# Nanobody substitutions against an AMP-binding enzyme C-terminal domain

The target was an AMP-binding enzyme C-terminal domain-containing protein from Bradyrhizobium.

Target sequence: MKGSIRRRGENVSSWEVEQVLLKHQAIAACAIYPLPSELGEDEVAAAVQLEPGQALDPVEIISHCEGKMAYFAIPRFVRIVTEMQLTENGKIRKVALREAGKTPDTWDRDAVGYKLRP

Starting nanobody, numbered sequentially along the chain: QVQLVESGGGLVQAGGSLRLSCAASRRLSSISVMAWFRQAPGKEREFVAKINLLMDVETYGDSVKGRFTISRDKGKNTVYLQMDSLKPEDTAVYYCAARLRRGLLTSSSLPWYWGQGTQVTVSS

Folding the sequences together gives this model.
């Protein structure tokens, strides 16, 4: 079953964004989840676990998404995580990610002034 | 906790094709990712392709995109690597790898289980 995130009036399929992310060979696992902005509106957040020995920063993750999905689906928030809980069906357990909220290790595309390309 | 047996390697001329098979000792439903890596003499192991069995996502190394295809046969617990337009640079031992389904992904749960390897030699 797909997850859906409502971002500023647009529906974002978390599953479709996760599919795009997993096409990157350095990504071992990922989860797309809603995270409220400072204004209380949901934004798209990504938690990404890298393959051992791989390096990938949040800008590279965003760049990988550009041109592969609608601009409003591209994550604003990115966390590079060292562990990720799974359900018994092998899917990412997103409740913990949502409950943690905007952690100190959450990278914010807007805070660093990154501008998406058309 | 899983044995992987590769087959299908051999000698082929440049431009030719081979299909590698990897039989797993467990049902694919207990495996999260199946992958192929390769290692040429004196070189480090190189990622070739992986298939995420949870999401049905295929991922390829840059050097093989468009030429190689990874696929699975659920009924036989087997994953394949179809290798087309082969080049001498593709000469290597090809290893199948698997990552089991777990309740938690950590650095200790990400290591691969490996097969024994199968030799592919592409002559010019």
């Amino acid at each position: 079953m797909k997850g859906s995130i409502r971002r500023r009036g647009e529906n974002v399929s978390s599953w479709e964004v996760e599919q795009v992310l997993l096409k990157h060979q350095a990504i071992a696992a990922c989860a797309i989840y809603p995270l409220p902005s400072e204004l209380g509106e949901d934004e798209v957040a990504a938690a990404v676990q890298l393959e051992p020995g791989q390096a990938l920063d949040p800008v590279e993750i965003i760049s990988h998404c550009e041109g592969k999905m609608a601009y409003f689906a591209i994550p604003r928030f990115v966390r590079i995580v060292t562990e990720m809980q799974l359900t018994e069906n092998g899917k990412i357990r997103k409740v913990a990610l949502r409950e943690a909220g905007k952690t100190p290790d959450t990278w914010d595309r807007d805070a660093v002034g990154y501008k998406l390309r058309p | 906790q899983v044995q992987l047996v590769e087959s299908g390697g051999g000698l082929v001329q440049a431009g030719g094709s081979l299909r590698l098979s990897c039989a797993a000792s467990r049902r694919l439903s207990s495996i999260s990712v199946m992958a192929w890596f390769r290692q040429a003499p004196g070189k480090e192991r190189e990622f070739v392709a992986k298939i995420n069995l949870l999401m049905d996502v295929e991922t390829y190394g840059d050097s093989v995109k468009g030429r190689f295809t990874i696929s699975r046969d659920k009924g036989k617990n087997t994953v394949y690597l179809q290798m087309d337009s082969l080049k001498p640079e593709d000469t290597a031992v090809y290893y199948c790898a698997a990552r089991l389904r777990r309740g938690l992904l950590t650095s200790s749960s990400l290591p691969w289980y490996w097969g024994q390897g199968t030799q592919v030699t592409v002559s010019s």

All structures and binding outcomes described here were predicted by computation, and none was measured.

## CDR2 and CDR3 along the target's loops

The first design carried T59N+W112H. In CDR2, T59 hydrogen-bonded to the backbone of target L22 and lay against K23 and Q25, while W112 in CDR3 only grazed target E51. The pair was strongly disfavored by the calculation, leaving the starting nanobody as the incumbent. No reliable binding mode emerged. Losing the threonine hydrogen bond was a plausible cause, although neither substitution was tested alone.

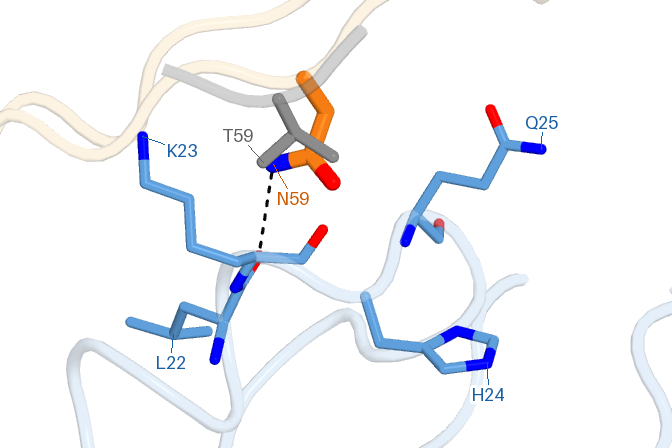
T59N beside target L22, K23, H24 and Q25, with the old side chain in gray, the new one in orange and target residues in blue. Here and below, any dashes link polar atoms that lie close in one sampled model; the discussion ignores those that don't recur across predictions.

V33A+L104K changed a CDR1 valine with no persistent target contact and a CDR3 leucine that rested on target E83 and Q85. This design was predicted to be beneficial and became the incumbent. A33 made no lasting contact either, but K104 formed a salt bridge with target E83. Pairing that carboxylate with a positive charge probably helped, though a contribution from A33 could not be excluded.

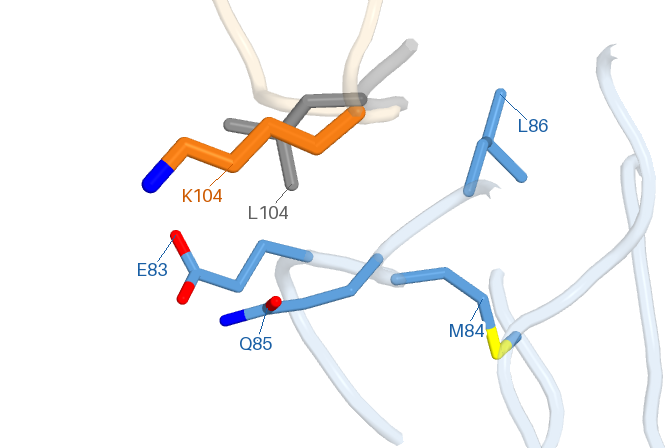
L104K with target E83, M84, Q85 and L86.

R102G removed a CDR3 side chain that only brushed target L86. The calculation disfavored it, and R102 stayed. The glycine had no regular contact with the target. So small a change in contacts explained little; the arginine may have mattered through its charge or its influence on loop shape.

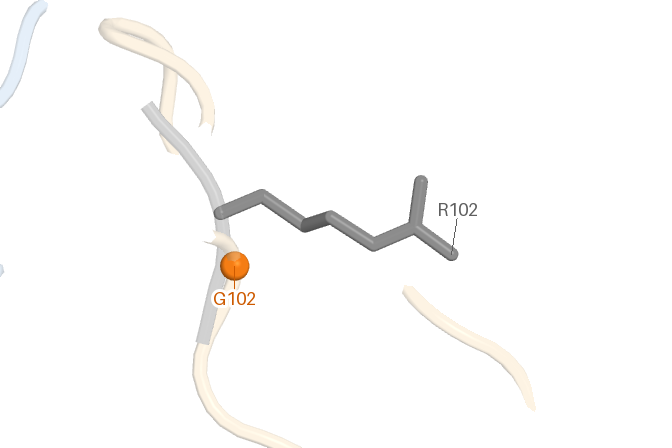
R102G in the binder's CDR3, with no target residue near enough to draw.

R102L+L110V replaced the same arginine together with L110, a CDR3 residue seated against target Q49 and P52. The combination was predicted to be strongly deleterious and was dropped. L102 still skimmed target L86, while V110 kept only a faint contact with target P52. Binder K104 and T106 gained packing against target E83, and binder S107 a backbone hydrogen bond with target T82. The shorter valine may have let the loop settle differently, and the added contacts evidently did not compensate.

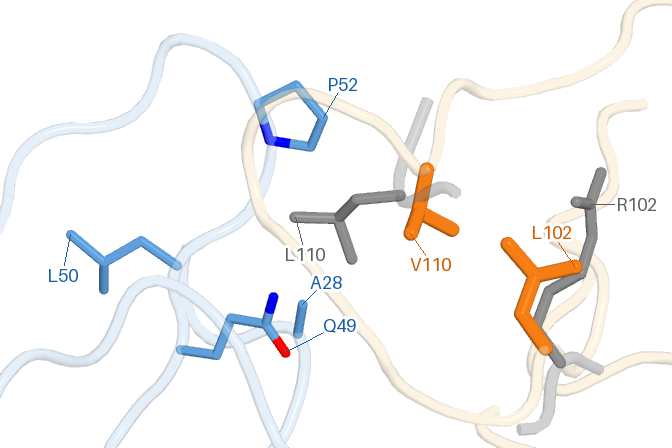
L110V and R102L with target A28, Q49, L50 and P52.

## CDR2 against the target helix

M55R altered a CDR2 methionine that lay on W15 and L22 of the target helix. It was favored by the calculation and joined A33 and K104 in the incumbent. R55 preserved both packing contacts, formed a salt bridge with target E18, and hydrogen-bonded to target Q19 and the backbone of W15. Elsewhere, binder T59 gained packing with target H24, and binder K104 with target E83. Arginine probably suited this mixed surface because its hydrocarbon stem could cover nonpolar residues while its charged tip reached polar ones.

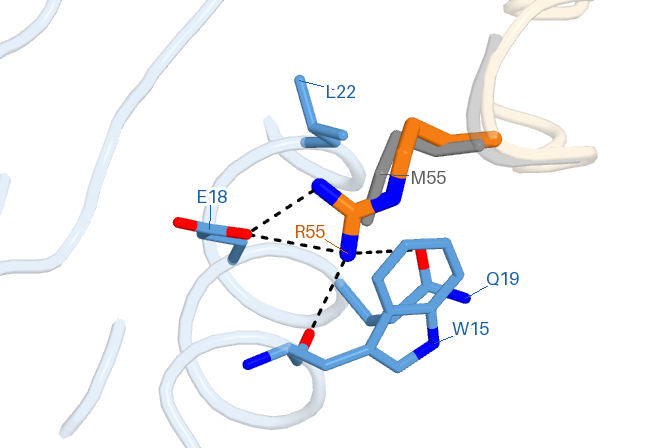
M55R with target W15, E18, Q19 and L22.

R55Y+W112Y exchanged that arginine, with its network on the helix, and the tryptophan at the edge of target E51. The calculation strongly disfavored the pair, so the incumbent stood. Y55 retained only the contact with target L22, whereas Y112 packed against target E51 and hydrogen-bonded to it. Binder K50 and T59 lost packing with target Q25 and H24, respectively, and binder L105 lost its hydrogen bond to target Q49. The losses on the helix probably outweighed anything Y112 offered.

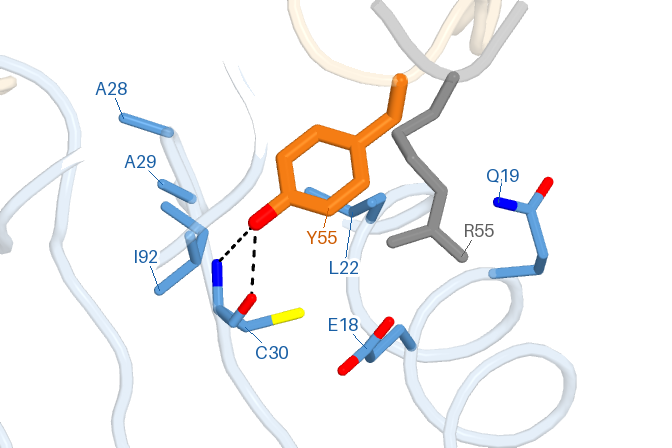
R55Y with target residues including E18, Q19, L22 and I92.

R55N changed only the residue engaging target W15, E18, Q19 and L22. It was predicted to be strongly deleterious, and arginine was retained. The complex could no longer be modelled with confidence. Polarity alone seemed insufficient here, since asparagine lacks both the reach of methionine or arginine and the charge to pair with target E18.

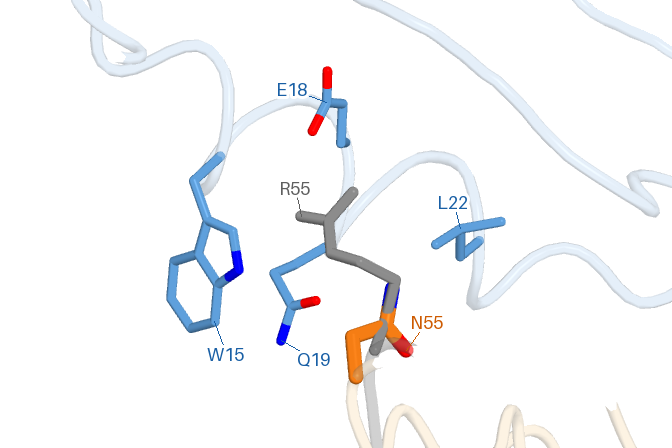
R55N with target W15, E18, Q19 and L22.

## CDR1 and the surface around target G90

I31L swapped isomers at a CDR1 position that had no sustained contact with the target. The substitution was predicted to be neutral and was not adopted. L31 was equally uninvolved, which probably explained the indifference to side-chain branching.

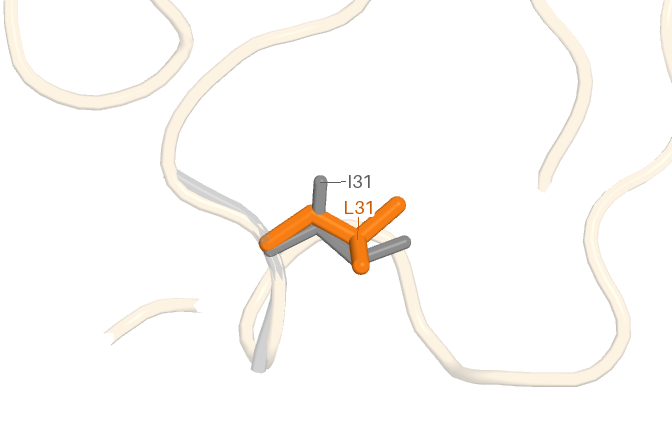
I31L in the binder's CDR1, with no target residue within drawing range.

L54A shortened a CDR2 leucine that leaned on target G90. This design was disfavored by the calculation, and the leucine was kept. A54 had no stable target contact, and the packing of binder T59 on target H24 and binder K104 on target E83 also disappeared. The larger side chain may have helped to position the nanobody as a whole.

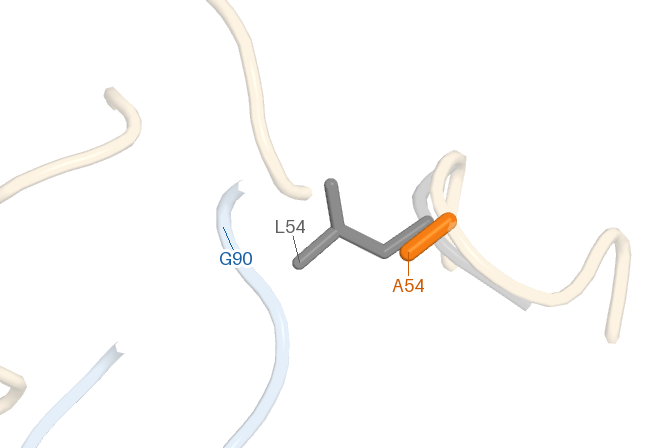
L54A beside target G90.

In CDR3, R101L replaced an arginine in marginal contact with target E88 and N89. The predicted effect was neutral, leaving the incumbent unchanged. L101 lightly touched target L86 and G90 instead. Neither side chain appeared to engage this loop closely enough to matter.

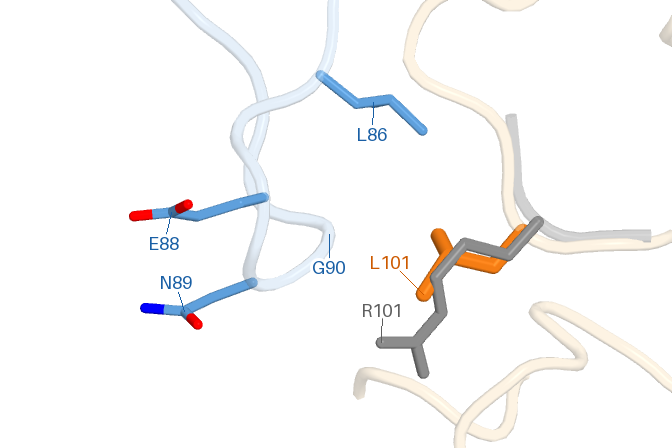
R101L with target L86, E88, N89 and G90.

## The surface around target A28, E51 and P52

N52D placed a negative charge at a CDR2 position that just reached target L22 and A28. The calculation strongly disfavored it, and N52 remained. No dependable placement of the nanobody was found. The sparse contacts did not explain so large an effect. Aspartate may have been costly to shield from water, or the asparagine amide may have supported the CDR2 conformation.

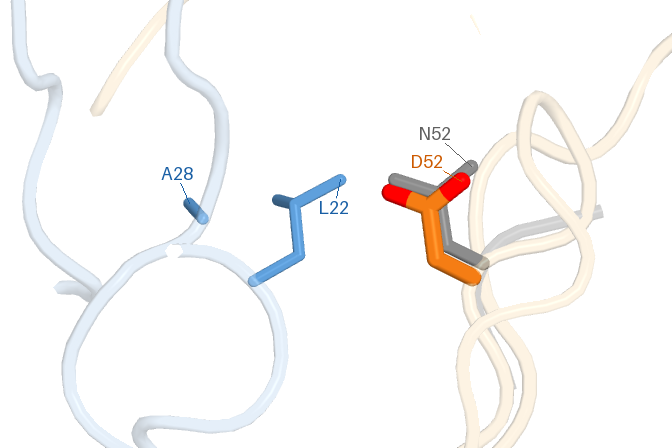
N52D with target L22 and A28.

R99E+L110K changed two CDR3 residues: R99 formed a salt bridge with target E51, and L110 sat against target E51 and P52. Predicted to be strongly deleterious, the design was discarded. It yielded no convincing bound structure. Glutamate would be expected to repel target E51, and lysine brought charge into a packing position, so either could have been responsible.

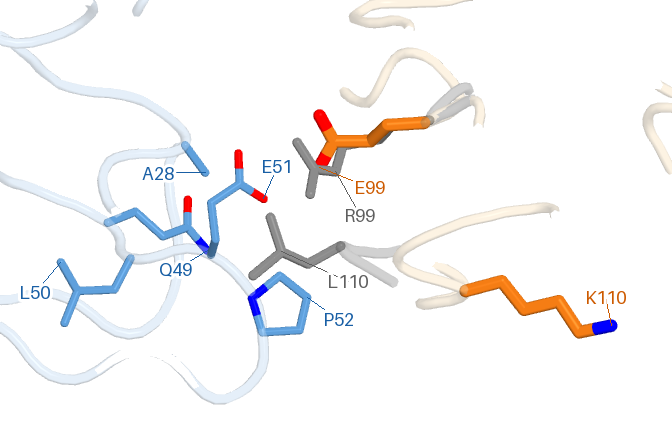
R99E and L110K laid onto the earlier design's pose, with target A28, Q49, L50, E51 and P52.

R102W+L110I replaced the arginine bordering target L86 and the leucine lying on target E51 and P52. The pair was strongly disfavored by the calculation and was not carried forward. W102 made no consistent contact, and I110 only grazed target P52. Binder G103 lost its backbone hydrogen bond to target L86, and binder K104 lost both its packing and its salt bridge with target E83. Like valine, isoleucine branches next to the backbone and may have fitted poorly at position 110. However, both of those designs also lacked R102, so the cause remained unresolved.

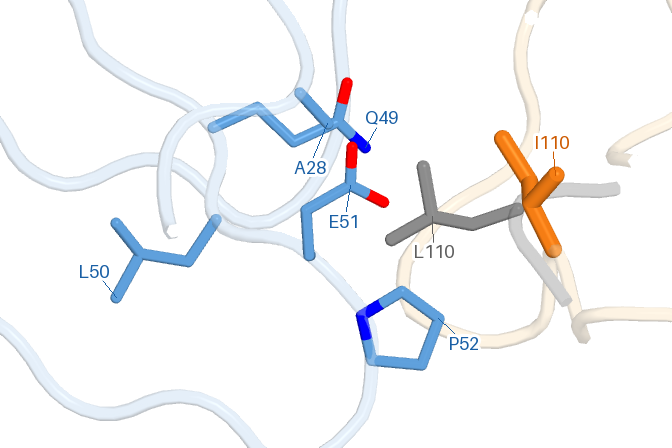
L110I with target A28, Q49, L50, E51 and P52.

L54I+R99N altered the leucine touching target G90 and the arginine paired with target E51. The result was predicted to be strongly deleterious, and the incumbent held. The binding mode became too uncertain to assign contacts. Both designs that replaced R99 behaved this way, suggesting that its salt bridge mattered, although each carried a second substitution.

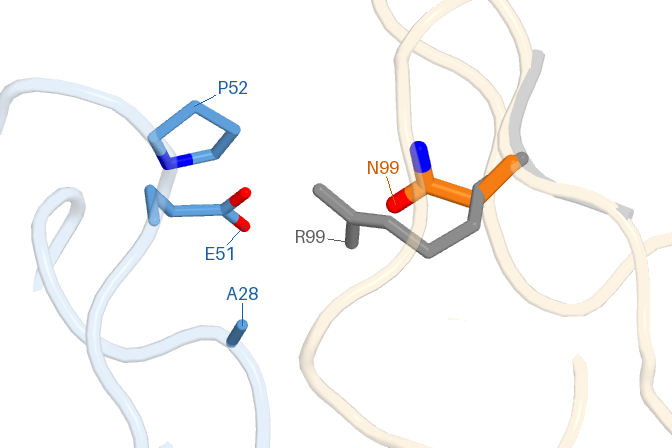
R99N laid onto the earlier design's pose, with target A28, E51 and P52.

P111E replaced a CDR3 proline that lightly touched target P52. The calculation favored it, making this design the incumbent. E111 itself still only brushed target P52, but binder L105 gained packing against target M84 and I92, while binder L54 lost its contact with target G90. The benefit was probably indirect: removing proline's backbone constraint may have let CDR3 seat L105 more snugly.

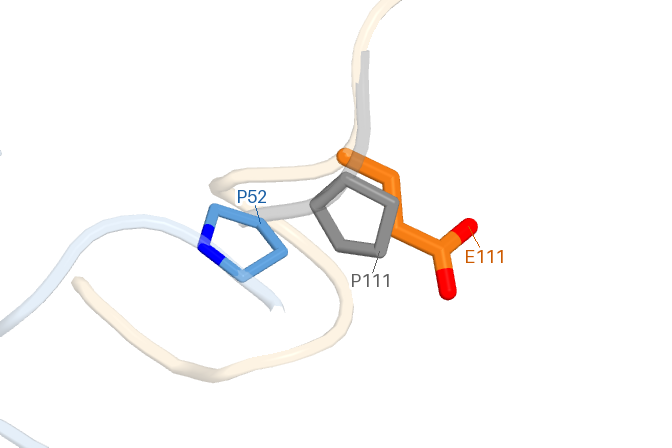
P111E beside target P52.

## The interface as a whole

The best design overall carried V33A+M55R+L104K+P111E. It was strongly favored over the starting nanobody by the calculation, and its interface was modelled with confidence.

Final sequence: QVQLVESGGGLVQAGGSLRLSCAASRRLSSISAMAWFRQAPGKEREFVAKINLLRDVETYGDSVKGRFTISRDKGKNTVYLQMDSLKPEDTAVYYCAARLRRGKLTSSSLEWYWGQGTQVTVSS

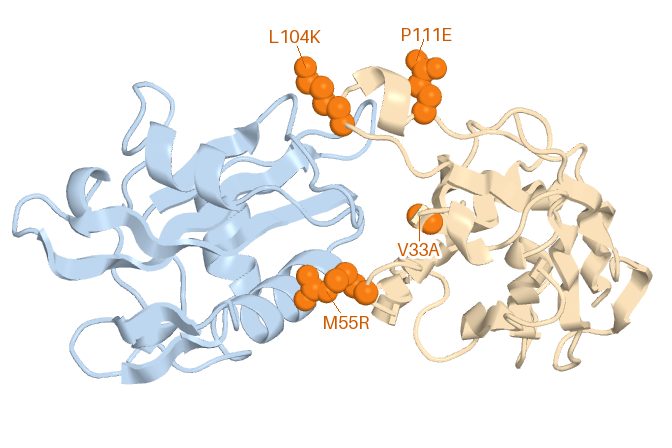
The final complex, with the target in pale blue, the binder in pale orange and side chains that differ from the start as orange spheres.

The predictions favored a binder that met the target's glutamates with long, positive side chains: binder R55 at target E18, binder K50 and R99 at target E51, and binder K104 at target E83. Position 55 gave the clearest evidence, with arginine combining charge, hydrogen bonds and nonpolar packing. Nearby, binder F47, V57 and T59 covered the target between Q19 and Q25, with the threonine also supplying a hydrogen bond.

In CDR3, the favored arrangement joined the backbones of binder G103 and L105 to target L86 and M84. It also placed leucine side chains at binder position 105, against target M84, L86 and I92, and at position 110, against target A28, Q49 and P52. Glutamate was preferred to proline at binder position 111.

Among single substitutions in the binder, the predictions argued against aspartate at 52, alanine at 54, asparagine at 55 and glycine at 102. Less certainly, because the evidence came from paired substitutions, they also favored avoiding tyrosine at 55 and preserving T59, R99 and L110.